# Changing a nanobody against a Dokdonella nuclear transport factor 2 family protein

The starting design is a 117-residue nanobody (VHH) with no reliably predicted position on its target, a nuclear transport factor 2 family protein from Dokdonella. All structures and outcomes here come from computation, and none from experiment.

The target, possibly a single domain of the protein: MAFVLLSTLAACARVPDAKAIRSTIQAMAAAAEARRTGEVLDHVAADFTGNGGEFDRSALERLLRARVLAAQSLGVSIGDVEVELDGSRAIARFDVTLTDGSGRWLPDRRAVLRMTTGWRREGRGWLCYNANWAQR

The starting nanobody: QVQLQESGGGLVQAGGSLRLSCKASGISVKKYLMTWYRQAPGKERELVALINTKSITKTVDSVKGRFTISRDNVQNTVYLEMNNLKPEDTAVYYCNADGDFDPPSYWGQGTQVTVSS

Folding the sequences together gives this model.
Amino acid sequence: MAFVLLSTLAACARVPDAKAIRSTIQAMAAAAEARRTGEVLDHVAADFTGNGGEFDRSALERLLRARVLAAQSLGVSIGDVEVELDGSRAIARFDVTLTDGSGRWLPDRRAVLRMTTGWRREGRGWLCYNANWAQR
Amino acid sequence: QVQLQESGGGLVQAGGSLRLSCKASGISVKKYLMTWYRQAPGKERELVALINTKSITKTVDSVKGRFTISRDNVQNTVYLEMNNLKPEDTAVYYCNADGDFDPPSYWGQGTQVTVSS
């Protein structure tokens, strides 16, 4: 009777790394859409660099806060995420579609950004330590 | 070559007013997200007010009703009108221009605002 409990504990699967990274990216998009920039930054490493070193984590935070404050309505949609794993590191590539409705009949601003992001495992989660983006 | 030049800072007594200016060259301020930031000694640089490309303005709660951002597209200048100033408003004020989705963003050198009690 005792052997059944040990097999169920050993079968407790952790989330596959690629799925964990995709879920993190979706959570960051949802947080951005909800204007919760702190929740976005919780997934960003303290030593983060972006766009060839133009951005550190503090500069990214300032940009995110300004963009969230500037938008009247904010939509964030994540395309298919391609994940390349390498041990405790990963690269994720995806498109982000941003919408920024200004509340007028003139065209709402819409942009598609191609993201290339670097990730590392820290503890039980994944942190983004690098990102480069360009408008499609 | 892009330049942002802040002016209008200075020493003022509490309750007073100042108008900061950010004159741009090399870009058109109407095409950029224009933002005022401030940095007090020992603190991180913080957002104060912004005006987007659709002329929508926003201010942070701590200065709401006291500070007003505006833009003059003919003079290519962004203003921060600061009323009812308080000692906690003491900081270096920076003008910033962010292009839509394309780096780089541009920064001015800053102008000191000092509010005495």

Numbering is sequential along each chain and follows no antibody scheme.

## Round 1: Leu50Pro/Thr53Ser

With Leu50Pro/Thr53Ser in CDR2, the design ranks worse than the start, which stays in use. Neither design has a dependable pose, so contacts cannot explain the difference.

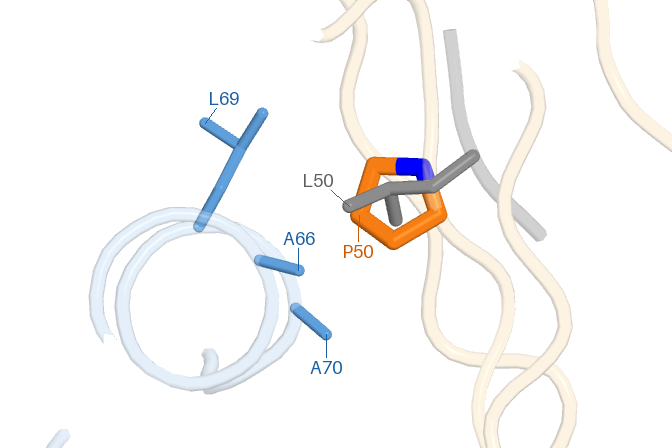
Leu50Pro, with the old side chain in gray, the new one in orange, and target Ala66, Leu69 and Ala70 in blue. Here and below, any dashes link polar atoms that lie close in one sampled model; only those that persist from model to model count as bonds in the text.

## Round 2: Phe101Tyr

Phe101Tyr in CDR3 is predicted to be beneficial and is kept. The nanobody now takes a defined position, with Tyr101 lying against the target's strand residues Leu98 and Ala111. Tyrosine retains a ring suited to these nonpolar side chains and adds a hydroxyl, although the contacts do not show why that addition helps.

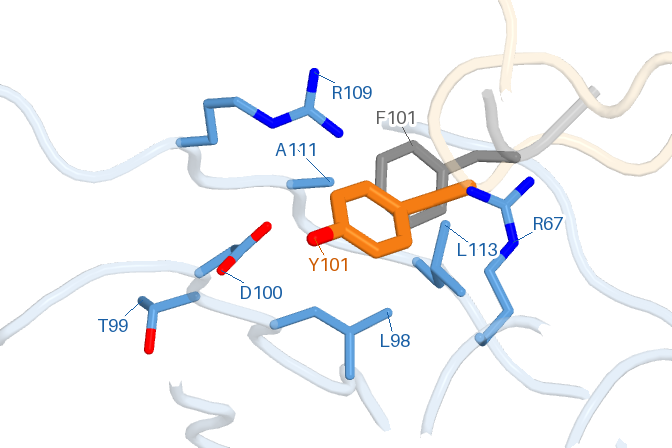
Phe101Tyr among target residues including Arg67, Leu98, Ala111 and Leu113.

## Round 3: Pro103Arg

The modelled interface deteriorates with Pro103Arg in CDR3, and the change is dropped. Proline rests against target Asn51 and Trp133, whereas the arginine variant cannot be placed reliably. Losing proline's packing or rigidity may be costly in this version of the loop.

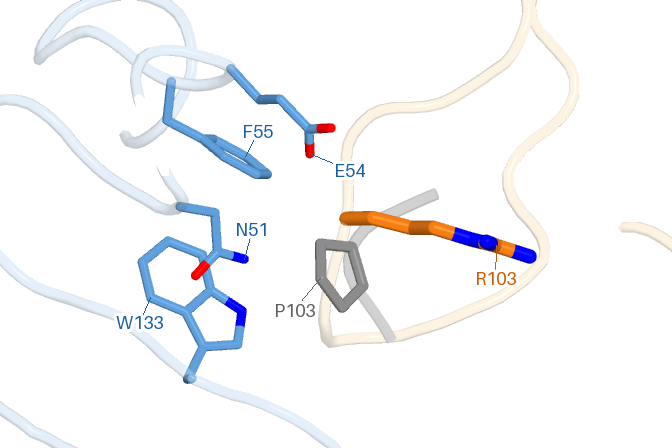
Pro103Arg with target Asn51, Glu54, Phe55 and Trp133.

## Round 4: Leu50Ser/Gly99Asp

Leu50Ser/Gly99Asp, spanning CDR2 and CDR3, ranks far worse than the best design so far and is discarded. Beforehand, Leu50 covers Ala66, Leu69 and Ala70 on a target helix, and Gly99 makes a backbone hydrogen bond to target Arg67. The variant has no settled pose. Serine is probably too small and polar for that hydrophobic patch, but its effect cannot be separated from the aspartate's.

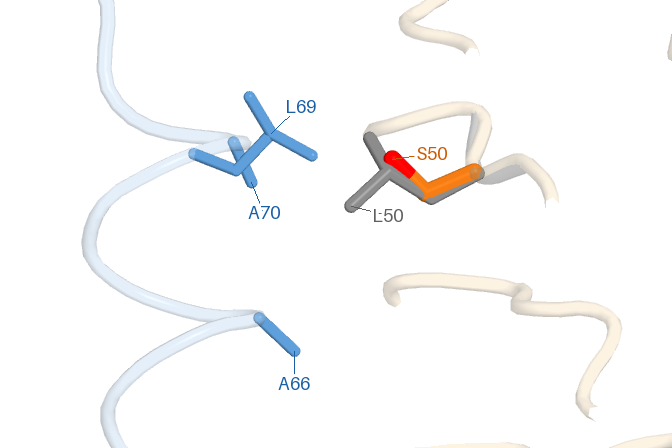
Leu50Ser, overlaid on the earlier design's pose, beside target Ala66, Leu69 and Ala70.

## Round 5: Gly99Lys/Pro103Arg

The CDR3 pair Gly99Lys/Pro103Arg improves the modelled interface, and both changes are carried forward. Backbone hydrogen bonding at position 99 now reaches target Arg109 as well as Arg67. Arg103 gives up proline's packing and finds no lasting partner, while neighbouring Pro104 settles against target Glu54. Since Pro103Arg alone ranks worse, Lys99 makes the difference in this background, perhaps by reshaping the loop.

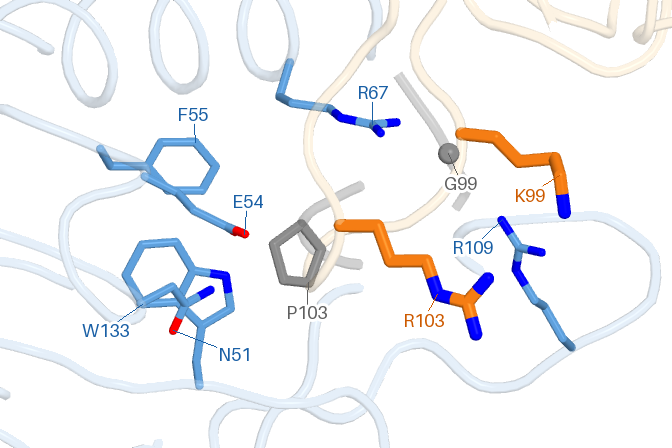
Gly99Lys/Pro103Arg with target Asn51, Glu54, Phe55, Arg67, Arg109 and Trp133.

## Round 6: Asp100Pro

Asp100Pro in the binder's CDR3 is predicted to be strongly deleterious and is not kept. The aspartate only grazes target Arg67 and Arg109, yet with proline the placement becomes uncertain. Proline restricts the backbone and removes its amide hydrogen, so the cost may lie in loop shape, or in losing a negative charge near two arginines.

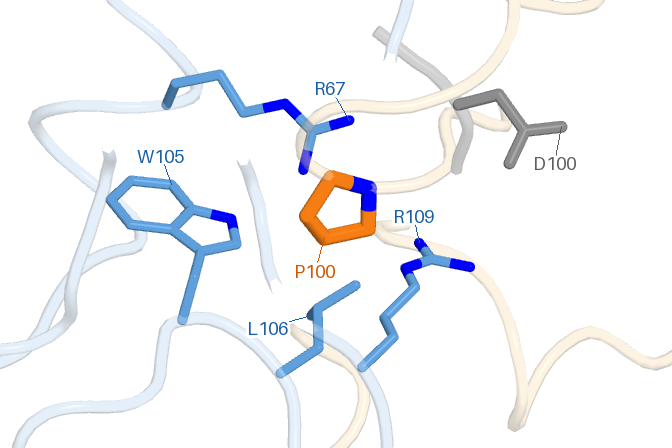
Asp100Pro, superimposed on the earlier design's pose, with target Arg67, Trp105, Leu106 and Arg109.

## Round 7: Leu33Glu/Ile56Leu

After Leu33Glu/Ile56Leu, the modelled interaction gets much weaker, so neither change stays. In the best design so far, Leu33 in CDR1 touches target Ala70, and Ile56 in CDR2 touches target Gln72. The variant lacks a clear pose. Putting a charge against nonpolar Ala70 seems the likelier cause, though neither change is tested alone.

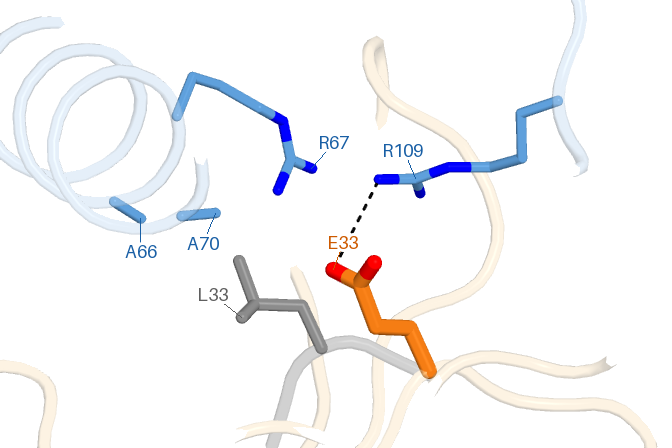
Leu33Glu near target Ala66, Arg67, Ala70 and Arg109.

## Round 8: Lys58Leu

The CDR2 variant Lys58Leu is predicted to bind far worse and is set aside. Lysine lies against target Leu69, and leucine might seem a natural partner there, but no reliable complex emerges. That packing does not explain the loss; lysine's reach or its charged tip may matter.

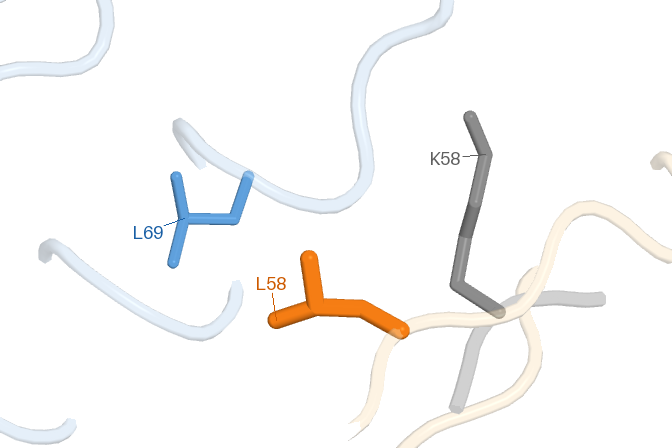
Lys58Leu beside target Leu69.

## Round 9: Lys99Tyr

Lys99Tyr is predicted to be roughly neutral, and lysine stays. Backbone hydrogen bonds to target Arg67 and Arg109 give way to a glancing contact with Arg67. This suggests that neither those bonds nor a positive charge is indispensable at this CDR3 position.

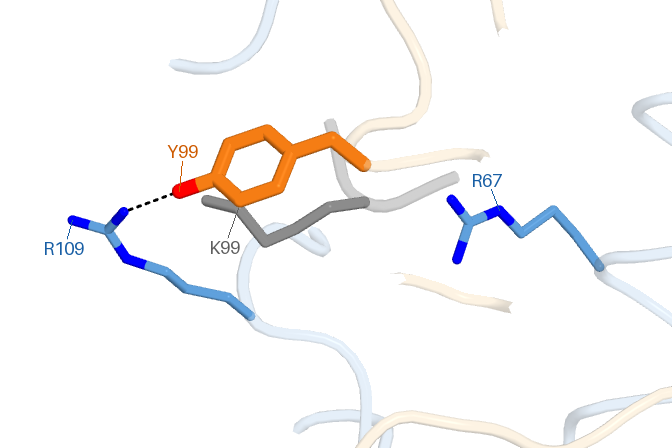
Lys99Tyr with target Arg67 and Arg109.

## Round 10: Thr53Ile/Asp98Arg

With Thr53Ile/Asp98Arg, the modelled interface deteriorates sharply, and the pair is rejected. Thr53 in CDR2 has no consistent partner, but Asp98 in CDR3 forms a salt bridge with target Arg67. The variant cannot be positioned with confidence. Replacing that attraction with repulsion between arginines is a plausible cause, although Ile53 may contribute.

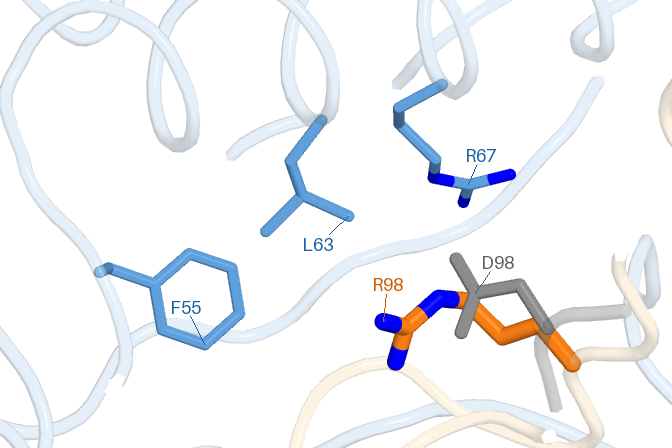
Asp98Arg with target Phe55, Leu63 and Arg67.

## Round 11: Lys54Arg/Ser105Gly

Lys54Arg/Ser105Gly ranks better and gives the new best design so far. Arg54 in CDR2 reaches target Pro107, where lysine had no stable contact, while position 105 in CDR3 has none before or after. Elsewhere, Thr53 gains a hydrogen bond to target Asp108, Tyr101 meets target Gln135, and Asp102 gains a backbone hydrogen bond to target Asn51. Arginine's broad guanidinium group and glycine's flexibility could each help the loops settle.

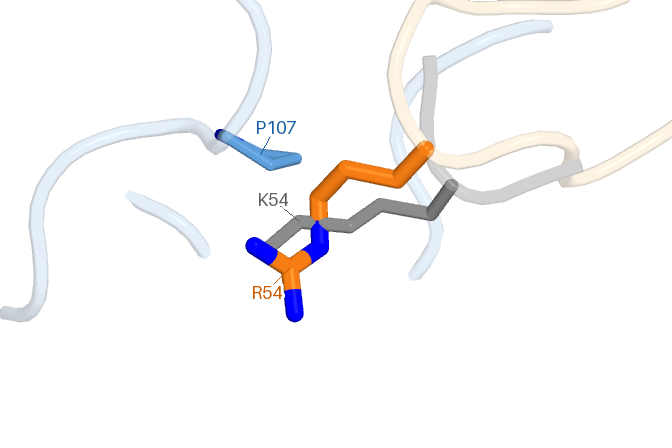
Lys54Arg beside target Pro107.

## Round 12: Tyr101Gln/Asp102Phe

The modelled interaction gets weaker with Tyr101Gln/Asp102Phe in CDR3, and both are reverted. Gln101 keeps a backbone hydrogen bond to target Trp133, but loses the one to Gln135 and tyrosine's packing against Arg67, Leu98, Leu113 and Gln135. Phe102 picks up target Leu113 and Gln135 while losing aspartate's hydrogen bond to the Gln135 backbone. The contacts of Arg54 with target Pro107 and Lys99 with target Arg67 also go. A ring at 102 apparently does not replace one at 101.

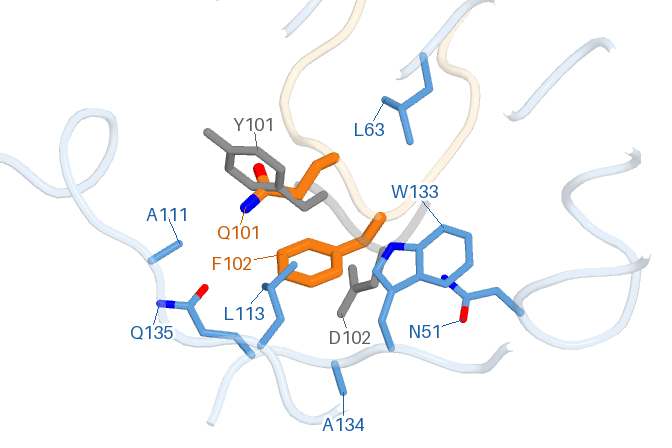
Tyr101Gln/Asp102Phe among target residues including Asn51, Leu113, Trp133 and Gln135.

## Round 13: Asp98Gln

With Asp98Gln, the nanobody is predicted to bind better, and the change is adopted. The salt bridge to target Arg67 becomes a hydrogen bond. Framework Glu44 gains a hydrogen bond to target Ser58, while Leu47 leaves target Ala66 and Thr53 loses its bond to target Asp108. A neutral polar partner thus appears sufficient for Arg67, and may allow a more favorable seating overall.

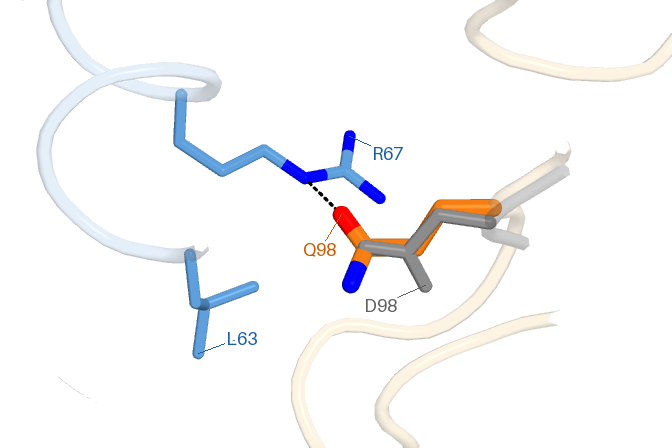
Asp98Gln with target Leu63 and Arg67.

## Round 14: Thr53Trp/Asp102His

Thr53Trp/Asp102His is predicted to be deleterious and is not retained. Thr53 only brushes target Arg109, whereas tryptophan lies against target Leu106 and Pro107. His102 preserves most of aspartate's contacts but not the hydrogen bond to the target's Gln135 backbone. Binder Asp100 gains a backbone bond to target Arg67, but the bonds from Glu44 to target Ser58 and Tyr101 to target Gln135 disappear. The added packing seemingly fails to offset these scattered losses.

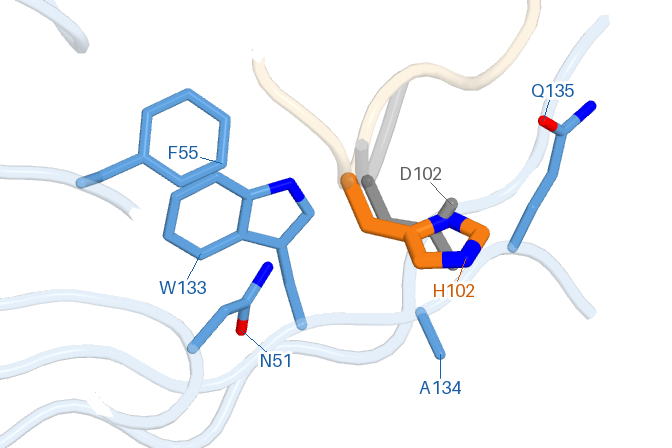
Asp102His with target Asn51, Phe55, Trp133, Ala134 and Gln135.

## Round 15: Ile56Thr

Ile56Thr in CDR2 ranks about the same, so isoleucine remains. By now it only skims target loop residue Gln72, and threonine makes no persistent contact, so there is probably little to lose.

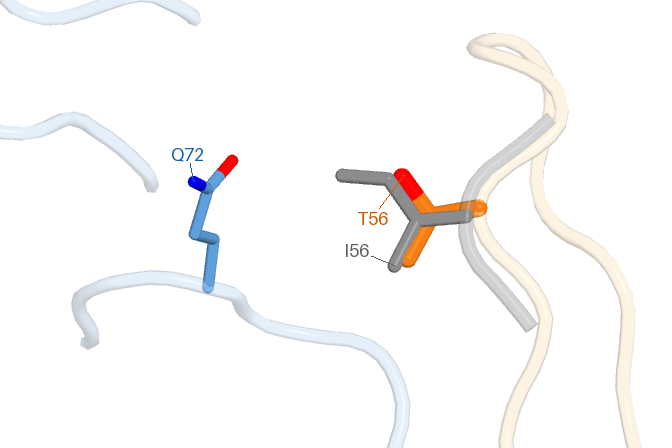
Ile56Thr beside target Gln72.

## Round 16: Asp102Ser/Pro104Leu

The CDR3 pair Asp102Ser/Pro104Leu ranks worse and is dropped. Ser102 loses the hydrogen bond to the target's Gln135 backbone. Leu104 keeps proline's packing with target Glu54 and Phe55, adding Ala59 and a backbone bond to Glu54. Binder Asp100 and Arg103 also gain contacts, while Glu44 and Lys99 lose their bonds to target Ser58 and Arg67, respectively. This mix of gains and losses offers no clear explanation.

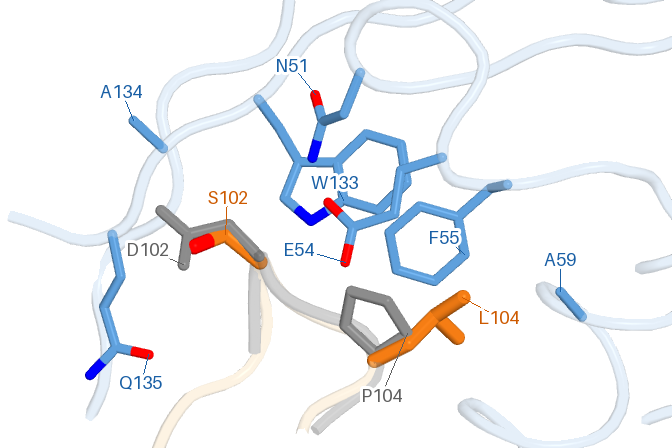
Asp102Ser/Pro104Leu among target residues including Glu54, Phe55, Ala59, Trp133 and Gln135.

## Round 17: Ser55Gly/Asp102Ser

Ser55Gly/Asp102Ser leaves predicted binding about unchanged and is not carried forward. Position 55 in CDR2 has no regular partner either way. Ser102 holds target Asn51 and Trp133 but releases Ala134 and Gln135, and Lys99 loses its bond to target Arg67. Aspartate therefore looks replaceable, which points toward Leu104 as the liability in round 16, unless Gly55 compensates here.

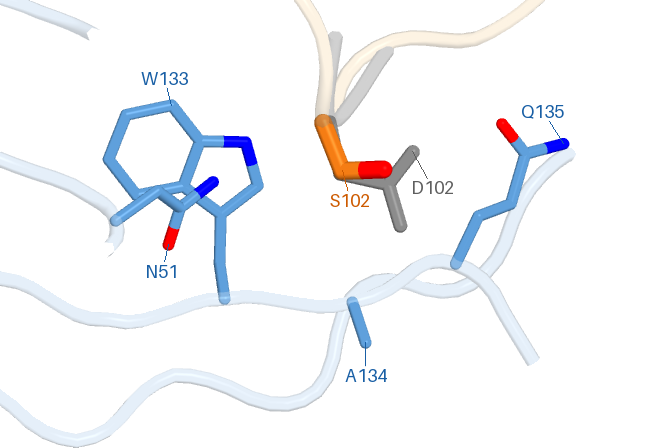
Asp102Ser with target Asn51, Trp133, Ala134 and Gln135.

## The resulting design: Lys54Arg/Asp98Gln/Gly99Lys/Phe101Tyr/Pro103Arg/Ser105Gly

The overall best design comes from round 13. It ranks far better than the start and has a confidently predicted interface.

Its sequence: QVQLQESGGGLVQAGGSLRLSCKASGISVKKYLMTWYRQAPGKERELVALINTRSITKTVDSVKGRFTISRDNVQNTVYLEMNNLKPEDTAVYYCNAQKDYDRPGYWGQGTQVTVSS

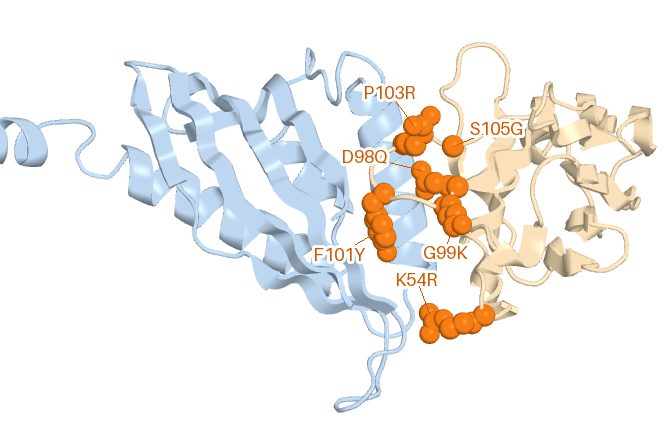
The whole final complex, with the target pale blue, the binder pale orange, and side chains that differ from the start as orange spheres.

## What the predictions favor for this target

On the target's strands, the predictions favor tyrosine at binder position 101. It packs against Leu98, Ala111, Leu113 and Gln135, touches helical Arg67, and makes backbone hydrogen bonds to Trp133 and Gln135. Beside it, a small polar residue at 102, aspartate or possibly serine, meets target Asn51 and Trp133, while Pro104 covers target Glu54 and Phe55.

The target's helical surface from Arg65 to Ala70 takes hydrophobic side chains, supplied by binder Leu33, Leu47 and Leu50. Lysine is favored at 58, where it both packs against target Leu69 and hydrogen bonds to its backbone, despite the like charge of target Arg35 nearby. Framework Tyr37 and Arg45 engage target Arg62, and Glu44 bonds to target Ser58.

Opposite target Arg67, glutamine is favored over aspartate at 98, and position 99 accepts lysine or tyrosine. Arg54, introduced together with Gly105, ends up in salt bridges with the target's Asp100 and Asp108, though close to its Arg109.

The predictions argue against leucine at binder position 58, proline at 100, and arginine at 103 while 99 is glycine. Less certainly, because these come from paired changes, they disfavor glutamate at 33, proline or serine at 50, arginine at 98, glutamine at 101 and leucine at 104.